# Side-chain swaps in a minibinder against bacterial ammonia monooxygenase

A lysine on a loop of bacterial ammonia monooxygenase stands out at this site, where the starting minibinder meets it with both backbone and side chains. The 64-residue binder also pairs with a nearby target strand. All structures here, and all gains, losses and neutral effects, are computed estimates rather than measurements.

Target sequence: MTKIKLVSGTRGIYSFFCPGCGKYHTINTKDEGYKQPIWGFNGDVDKPTFTPSLAVLSVTNIANEYREMRCHSFIRDGKIQYLSDCDHALAGQTIDMIDE

Starting binder: GDGPVEIERTRGEGWEMSPLVVRVYERFLADRRFRRMVRARFGKNWALEVDKMSDKELEELLAQ

Here is the predicted structure of the unmutated complex.
């Protein structure tokens, strides 16, 4: 079952659903001129592996109250391995990625 | 005020975001008029559009 989806208009940016954050994240795998790092990718959309780890820093502003949240993970063989420094309930857990 | 406004910054080890891109994101979070203009001009994929801008384009955007 497919776990990631190519972002429309790109050749190498993939999206996946992160249950820990409750939203989609993107991860770039090709030098297409985006000001983003470039991850290694095994080419398998059903059991993706990205290298190295993925760190996503989210910043929310609600009525001038700023909150930062960290989601830090390895994505290996279609699983998300959350590290203990995540700011959400799945910190330290490994889960299967959600099907598309 | 506004409802929730959120950006995501994806980071790799040892990688630093462009200071001009950081300034666009910070202004997007803080400035409702700028946010409305950016969303109207670039749509829901505005962050990818910003990530592809040259420094000159980023400076022009920040001058608005």
């Amino acid at each position: 079952m497919t776990k990631i989806k190519l972002v429309s208009g790109t050749r190498g940016i993939y999206s996946f659903f992160c249950p820990g954050c409750g939203k989609y994240h993107t991860i770039n795998t090709k030098d297409e001129g985006y000001k983003q790092p470039i991850w290694g990718f095994n080419g398998d959309v059903d059991k993706p592996t990205f290298t190295p780890s993925l760190a996503v820093l989210s910043v929310t502003n609600i009525a001038n109250e700023y909150r930062e949240m960290r989601c830090h993970s390895f994505i290996r063989d279609g699983k998300i391995q959350y590290l203990s420094d995540c700011d959400h309930a799945l910190a330290g857990q490994t889960i299967d990625m959600i099907d598309e | 005020g506004d409802g929730p406004v959120e950006i995501e910054r994806t980071r790799g080890e040892g990688w630093e975001m462009s200071p001009l891109v950081v300034r666009v994101y910070e202004r997007f979070l803080a400035d409702r008029r700028f946010r409305r203009m950016v969303r109207a001009r670039f749509g829901k994929n505005w962050a990818l559009e910003v990530d592809k801008m040259s420094d000159k384009e980023l400076e022009e955007l920040l001058a608005q």

Binder Val5, Ile7, Arg9 and Arg11 form backbone hydrogen bonds with target Asn61, Val59, Leu57 and Ala55, respectively. The target loop from Tyr34 to Pro37, which carries that lysine, Lys35, meets the binder's loops and its third and fourth helices. Each round modifies the running best and is compared with it.

## Round 1: p.Leu58Phe

Binder Leu58, in the fourth helix, rests against target Lys35. With phenylalanine there, the design is predicted to bind far worse, and no reliable bound arrangement emerges. A rigid aromatic ring may fit poorly beside the lysine. The starting design remains the running best.

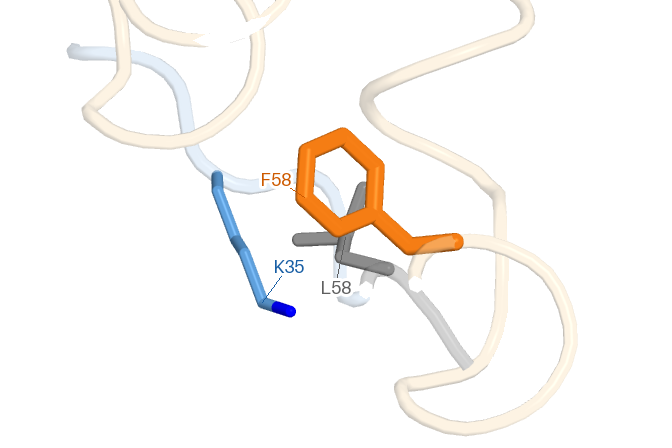
The p.Leu58Phe swap beside target Lys35, with the old side chain in gray, the new one in orange and the target in blue. Dashes in these pictures mark polar contacts in a single prediction; only those that persist from model to model count as bonds in the text.

## Round 2: p.Glu6Thr/p.Glu8Gln

Both binder strand glutamates form salt bridges with target Lys23, and Glu8 also hydrogen-bonds to His25 and touches Val56. The modelled interface improves, and both swaps are kept.

Thr6 hydrogen-bonds to target Thr60, while Gln8 bonds to His25 and Ser58 and still touches Val56. These neutral polar contacts, perhaps helped by threonine's preference for strands, appear to outweigh the lost salt bridges. Neither swap can be credited alone.

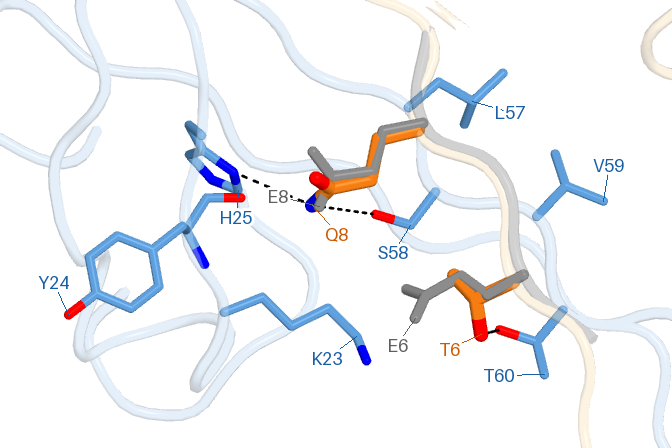
The p.Glu6Thr/p.Glu8Gln swaps with target Lys23, His25, Ser58 and Thr60.

## Round 3: p.Thr10Ile

Isoleucine replaces Thr10, a binder strand residue lying against target Trp39. This variant is predicted to bind better and becomes the running best.

Ile10 reaches target Pro37 as well as Trp39. Elsewhere, binder Ile7, Arg11 and Leu48 gain packing with target Val59, Ala55 and Val7, respectively. Isoleucine keeps threonine's branched shape without its hydroxyl, which probably suits the largely nonpolar proline and tryptophan rings.

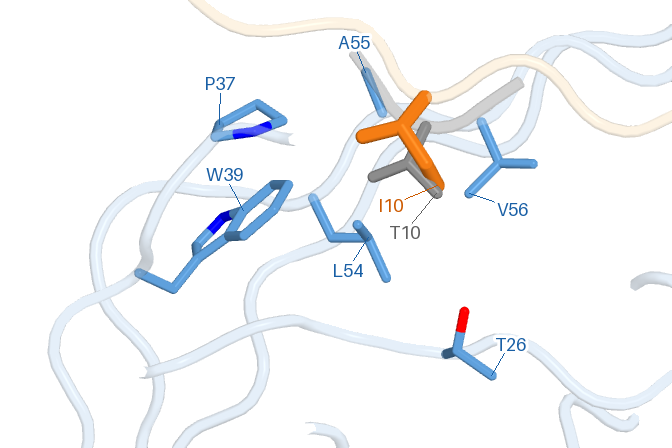
The p.Thr10Ile swap among target Pro37, Trp39 and Leu54.

## Round 4: p.Gln8Tyr

Binder Gln8 hydrogen-bonds to target His25 and touches Val56. When it becomes tyrosine, the modelled interface deteriorates, so glutamine stays. Tyr8 lies against target Lys23, Val56 and Ser58 but lacks the His25 bond, and binder Thr6 loses contact with Lys23. The added packing seems a poor trade for a well-placed polar group.

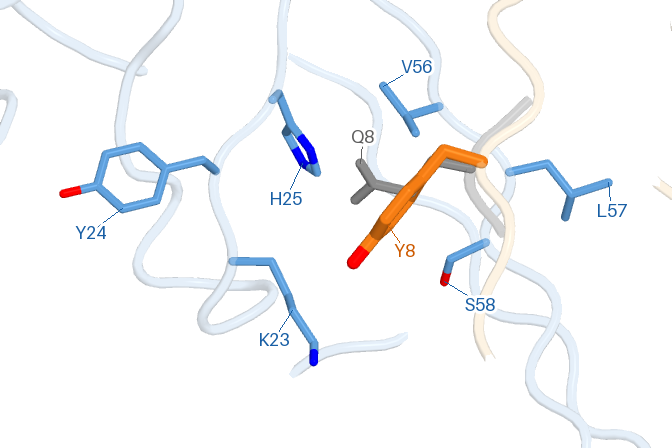
The p.Gln8Tyr swap near target Lys23, His25, Val56 and Ser58.

## Round 5: p.Ile10Trp

Binder Ile10, seated against target Pro37 and Trp39, becomes tryptophan. The design is predicted to bind worse and is set aside. Trp10 keeps both partners and adds target Gln36, but binder Gln8 loses its hydrogen bond to His25. The larger ring may shift the strand enough to disturb that neighbor.

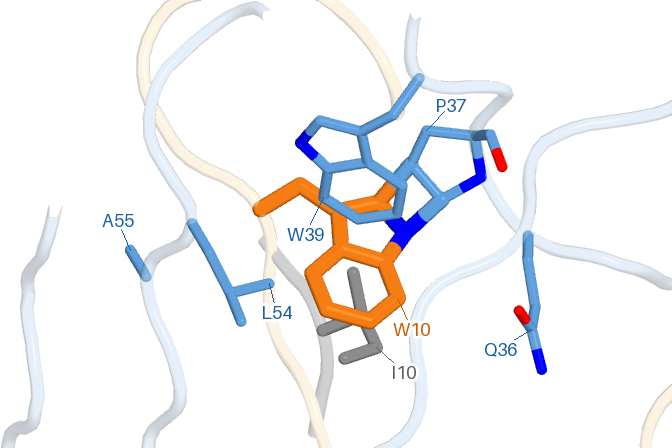
The p.Ile10Trp swap with target Gln36, Pro37 and Trp39, the old binder superimposed on the new pose.

## Round 6: p.Ile7Val

Binder Ile7 meets target Val59 through both backbone hydrogen bonding and packing. Shortening it to valine improves the modelled interface, and the swap carries forward. The backbone bond persists while the packing disappears, so the contacts do not explain the gain. A smaller branched side chain may let the strands settle together more easily.

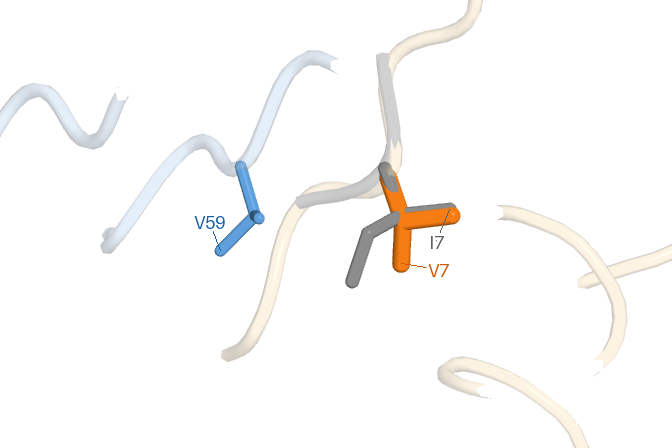
The p.Ile7Val swap opposite target Val59.

## Round 7: p.Ile10Arg/p.Asp51Asn

Binder Ile10 contacts target Pro37 and Trp39, while Asp51, in the third helix, pairs its backbone with Lys35 and hydrogen-bonds to Gln36. The double variant is predicted to bind far worse and is dropped.

It has no dependable placement on the target. Putting a charged arginine against nonpolar rings is a plausible cause, although this round alone cannot separate the swaps.

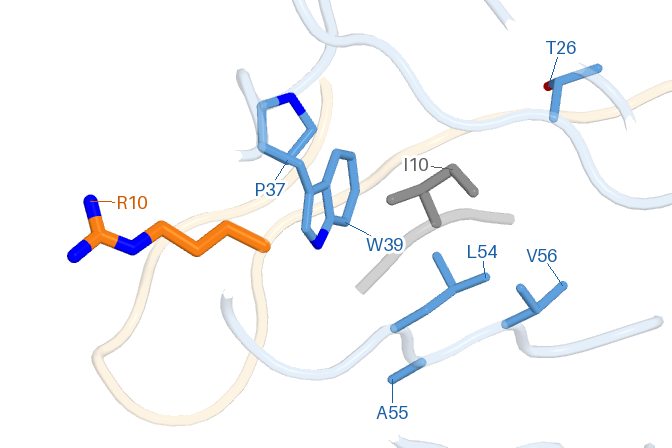
The p.Ile10Arg swap near target Pro37, Trp39 and Leu54, the variant superimposed on the earlier design's pose.

## Round 8: p.Val5Phe

Early in the binder strand, Val5 shares a backbone hydrogen bond with target Asn61. With phenylalanine, the modelled interface deteriorates sharply, and valine is retained.

Phe5 keeps the bond and leans on Asn61. However, binder Leu29 exchanges its hydrogen bond to Asn61 for one to target Tyr66, and binder Ile10 loses contact with Pro37. These shifts suggest that accommodating the ring changes how the binder sits.

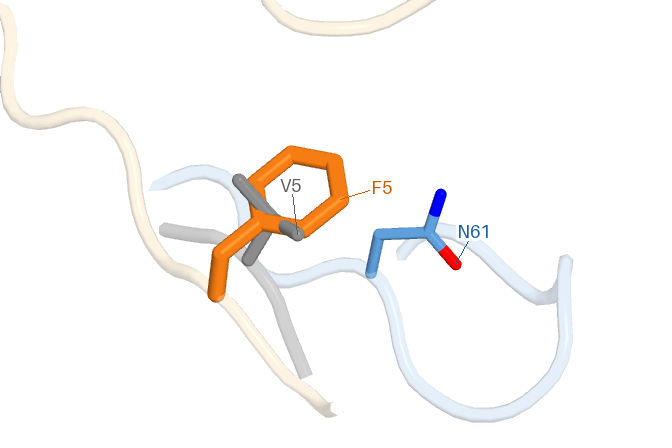
The p.Val5Phe swap next to target Asn61.

## Round 9: p.Arg11Val

Valine replaces binder Arg11, a loop residue that touches target Ala55 and pairs with its backbone. Predicted binding is about the same, and the running best stands. Val11 preserves both interactions and reaches target Leu57, while binder Gln8 gains packing with Ser58. The backbone bond probably matters more here than the side chain's charge.

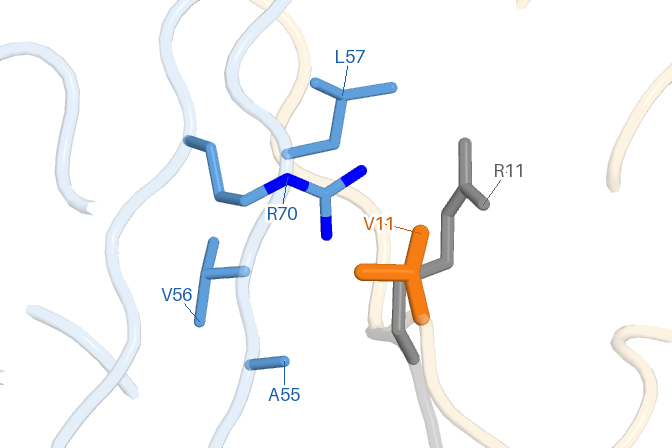
The p.Arg11Val swap with target Ala55, Val56, Leu57 and Arg70.

## Round 10: p.Arg9Trp/p.Lys52Gln

Binder Arg9 pairs with the backbone of target Leu57, and Lys52, in the third helix, lies against target Tyr34. The modelled interface deteriorates greatly, so neither swap is kept.

Those contacts survive, and Trp9 adds packing with target Leu57 and Val59. The binder also gains contacts at Lys35 and Gln36, but its Thr6 and Ile10 lose target Lys23 and Pro37, respectively. An unfavorable repositioning is possible, and either swap could contribute.

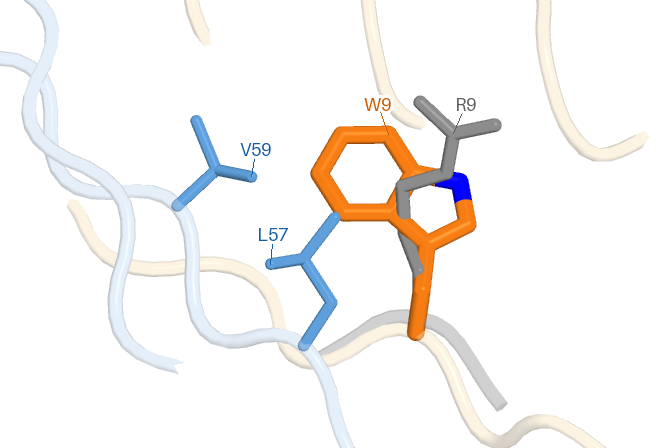
The p.Arg9Trp swap beside target Leu57 and Val59.

## Round 11: p.Leu58Glu

Binder Leu58, in contact with target Lys35, now becomes glutamate. The modelled interface holds about level, and leucine stays. Both Glu58 and binder Asp55 form salt bridges with the lysine, but the cost of removing water from the charges may offset their attraction. Given the phenylalanine result, this position seems more sensitive to shape than to polarity.

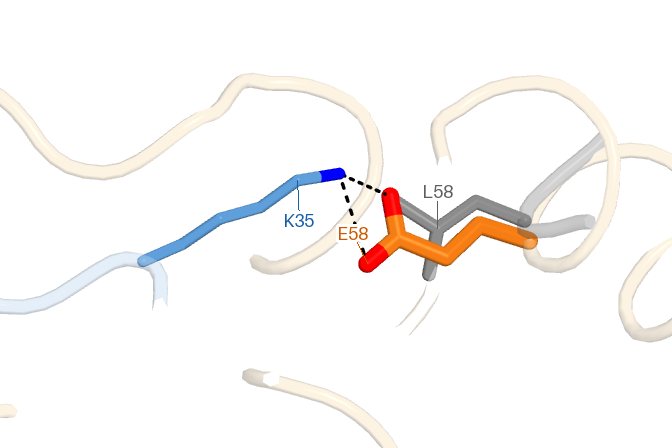
The p.Leu58Glu swap alongside target Lys35.

## Round 12: p.Gly12Ala/p.Ala47Gln

Neither Gly12, in a binder loop, nor Ala47, in the third helix, contacts the target consistently. With both swapped, the design is predicted to bind better and becomes the running best.

Ala12 now touches target Pro37, while Gln47 has no lasting partner on the target. The new methyl group may add packing and restrain the loop, but glutamine could contribute indirectly, so the gain belongs to the pair.

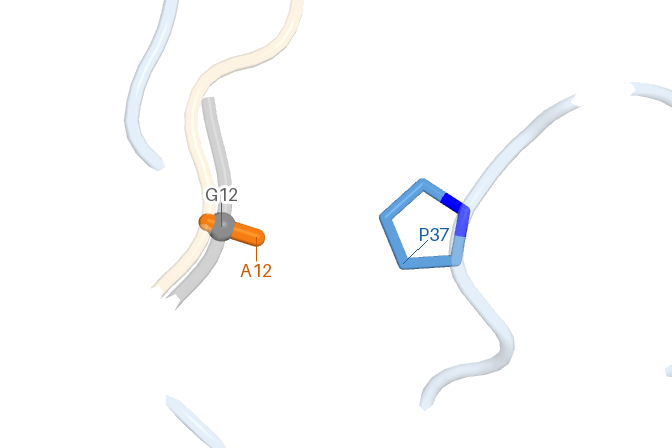
The p.Gly12Ala swap near target Pro37.

## Round 13: p.Arg9Met

Methionine takes the place of binder Arg9, the backbone partner of target Leu57. Predicted binding is essentially unchanged, and arginine remains. Met9 keeps the backbone bond and touches target Val59, while binder Ile10 reaches Gln36. A flexible chain appears acceptable here with or without charge, and the extra contacts bring no clear benefit.

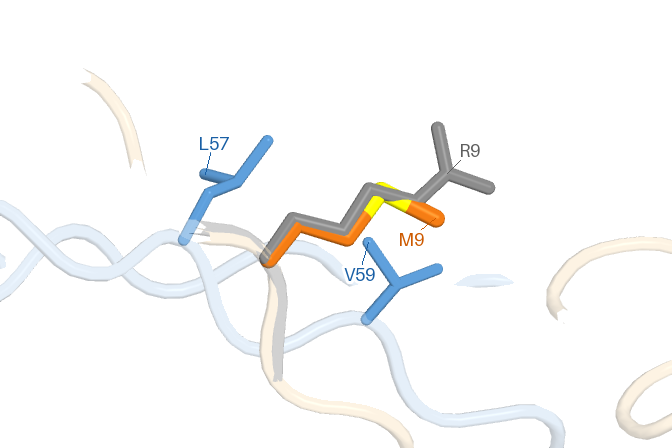
The p.Arg9Met swap with target Leu57 and Val59.

## Round 14: p.Asp51Asn

Binder Asp51, which bonds to target Gln36 and the backbone of Lys35, is now swapped alone. The design is predicted to bind about equally well and is not carried forward.

Asn51 keeps the backbone bond but loses the one to Gln36, which therefore seems dispensable. This points to Arg10 as the likelier cause of the loss in round 7, although the running best has changed since then.

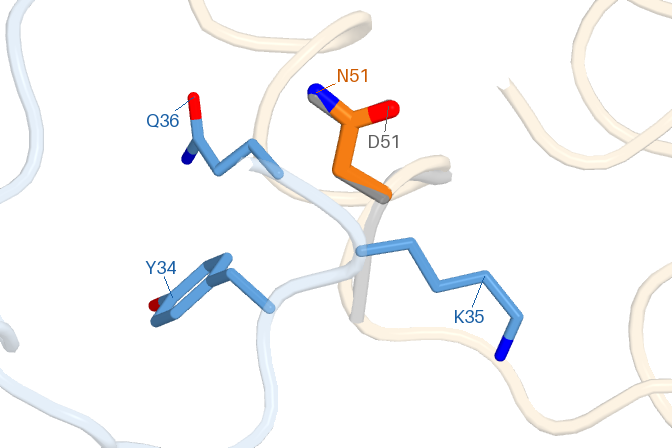
The p.Asp51Asn swap beside target Tyr34, Lys35 and Gln36.

## Round 15: p.Gly3Ser

Gly3, in the binder's N-terminal loop, only grazes target Asn61. Serine leaves the modelled interface much as it was, and glycine is retained. Ser3 makes the same marginal contact, suggesting that this position is too peripheral for a small swap to matter.

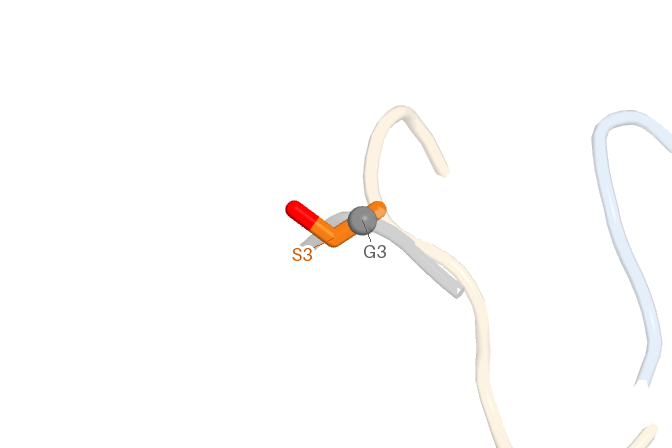
The p.Gly3Ser swap, with no target residue near enough to be drawn.

## Round 16: p.Thr6Val/p.Leu29Glu

Binder Thr6 touches target Lys23 and hydrogen-bonds to Thr60. Leu29, in the binder's first helix, rests on target Val59 and Tyr66 and makes a backbone hydrogen bond to Asn61. The variant is predicted to bind much worse and is discarded.

Val6 touches Lys23 and Thr60 but lacks the hydrogen bond. Glu29 still contacts Val59, loses the Tyr66 packing and moves its backbone bond to Tyr66. Losing the hydroxyl, placing a charge on a nonpolar patch, or both could account for the decline.

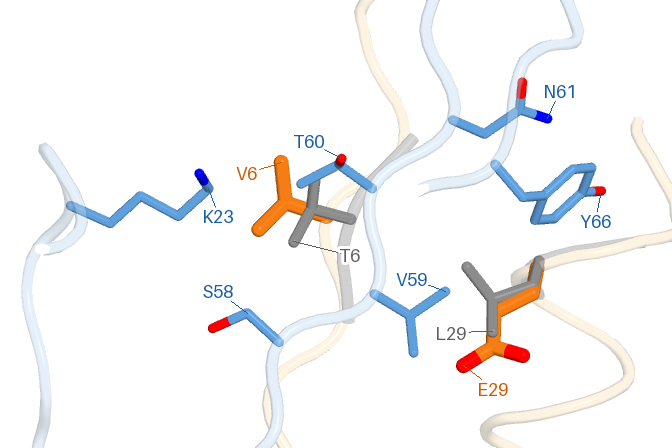
The p.Thr6Val/p.Leu29Glu swaps with target Lys23, Val59, Thr60, Asn61 and Tyr66.

## Round 17: p.Val5Met

Binder Val5, paired with the backbone of target Asn61, becomes methionine. The modelled interface deteriorates, and valine stays. The backbone bond is intact, so the contacts offer no explanation. Since methionine and phenylalanine both fall short, valine's compact, beta-branched shape may help hold the strand in register.

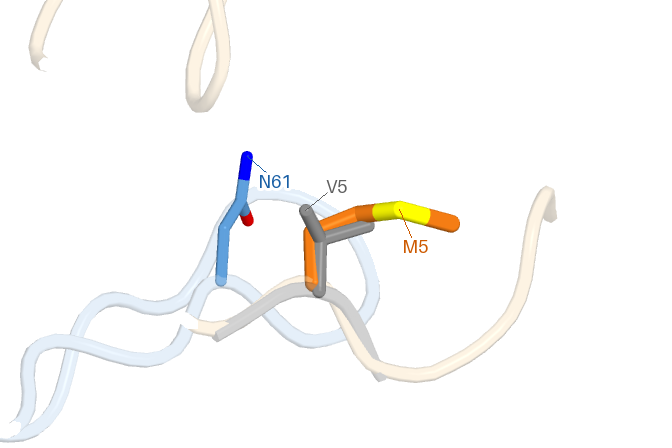
The p.Val5Met swap opposite target Asn61.

## Round 18: p.Leu48Lys/p.Asp51Pro

In the binder's third helix, Leu48 nestles against target Val7 and Ile13, and Asp51 bonds to target Lys35 and Gln36. This pair of swaps is predicted to bind far worse and is not adopted.

The model gives no trustworthy complex. Lysine would bring charge to a hydrophobic patch, while proline lacks a backbone amide hydrogen and could distort the helix. Their separate effects are unresolved.

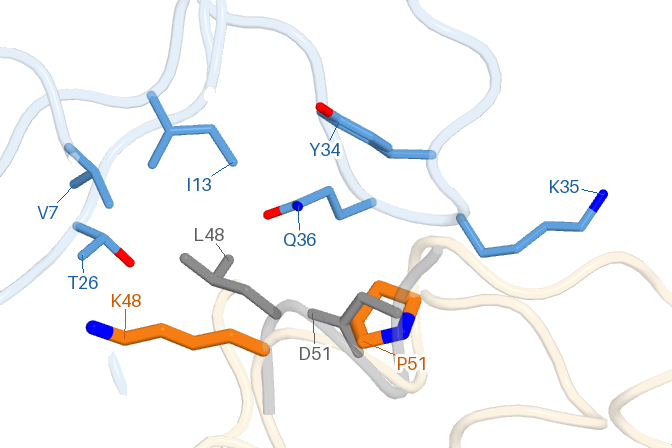
The p.Leu48Lys/p.Asp51Pro swaps near target Val7, Ile13, Lys35 and Gln36.

## The design carrying p.Glu6Thr/p.Ile7Val/p.Glu8Gln/p.Thr10Ile/p.Gly12Ala/p.Ala47Gln

The overall best is the design from round 12, which also carries the swaps from rounds 2, 3 and 6. It is predicted to bind far better than the start, and its interface is modelled with confidence.

Final binder: GDGPVTVQRIRAEGWEMSPLVVRVYERFLADRRFRRMVRARFGKNWQLEVDKMSDKELEELLAQ

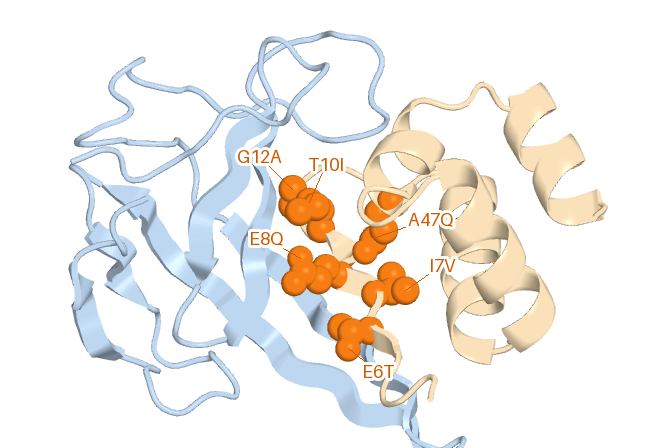
The whole final complex, with the target in pale blue, the binder in pale orange and side chains that differ from the start as orange spheres.

## What the predictions favor

The predictions favor a binder that pairs with the target strand from Ala55 to Asn61 through the backbone of positions 5, 7, 9 and 11. Valine fares best among the residues tried at binder positions 5 and 7, whereas 9 accepts arginine or methionine and 11 accepts arginine or valine. Between them, binder Thr6 and Gln8 are jointly preferred to glutamates, offering neutral hydrogen bonds to target Thr60 and His25.

At target Pro37 and Trp39, modest nonpolar side chains are favored: isoleucine at binder position 10 and, tested only together with Gln47, alanine at 12. Binder Leu29 covers target Val59 and Tyr66, and Leu48 covers target Val7 and Ile13. Around target Lys35, binder position 51 keeps its backbone bond as aspartate or asparagine, and 58 takes leucine or glutamate.

The predictions disfavor aromatic rings at binder positions 5, 8, 10 and 58, and methionine at 5. Paired swaps also caution, less conclusively, against charge at 10, 29 and 48, valine at 6, tryptophan at 9, proline at 51 and glutamine at 52. Added contacts alone are a poor guide on this target, where the favored side chains fit their local surface without disturbing the rest of the interface.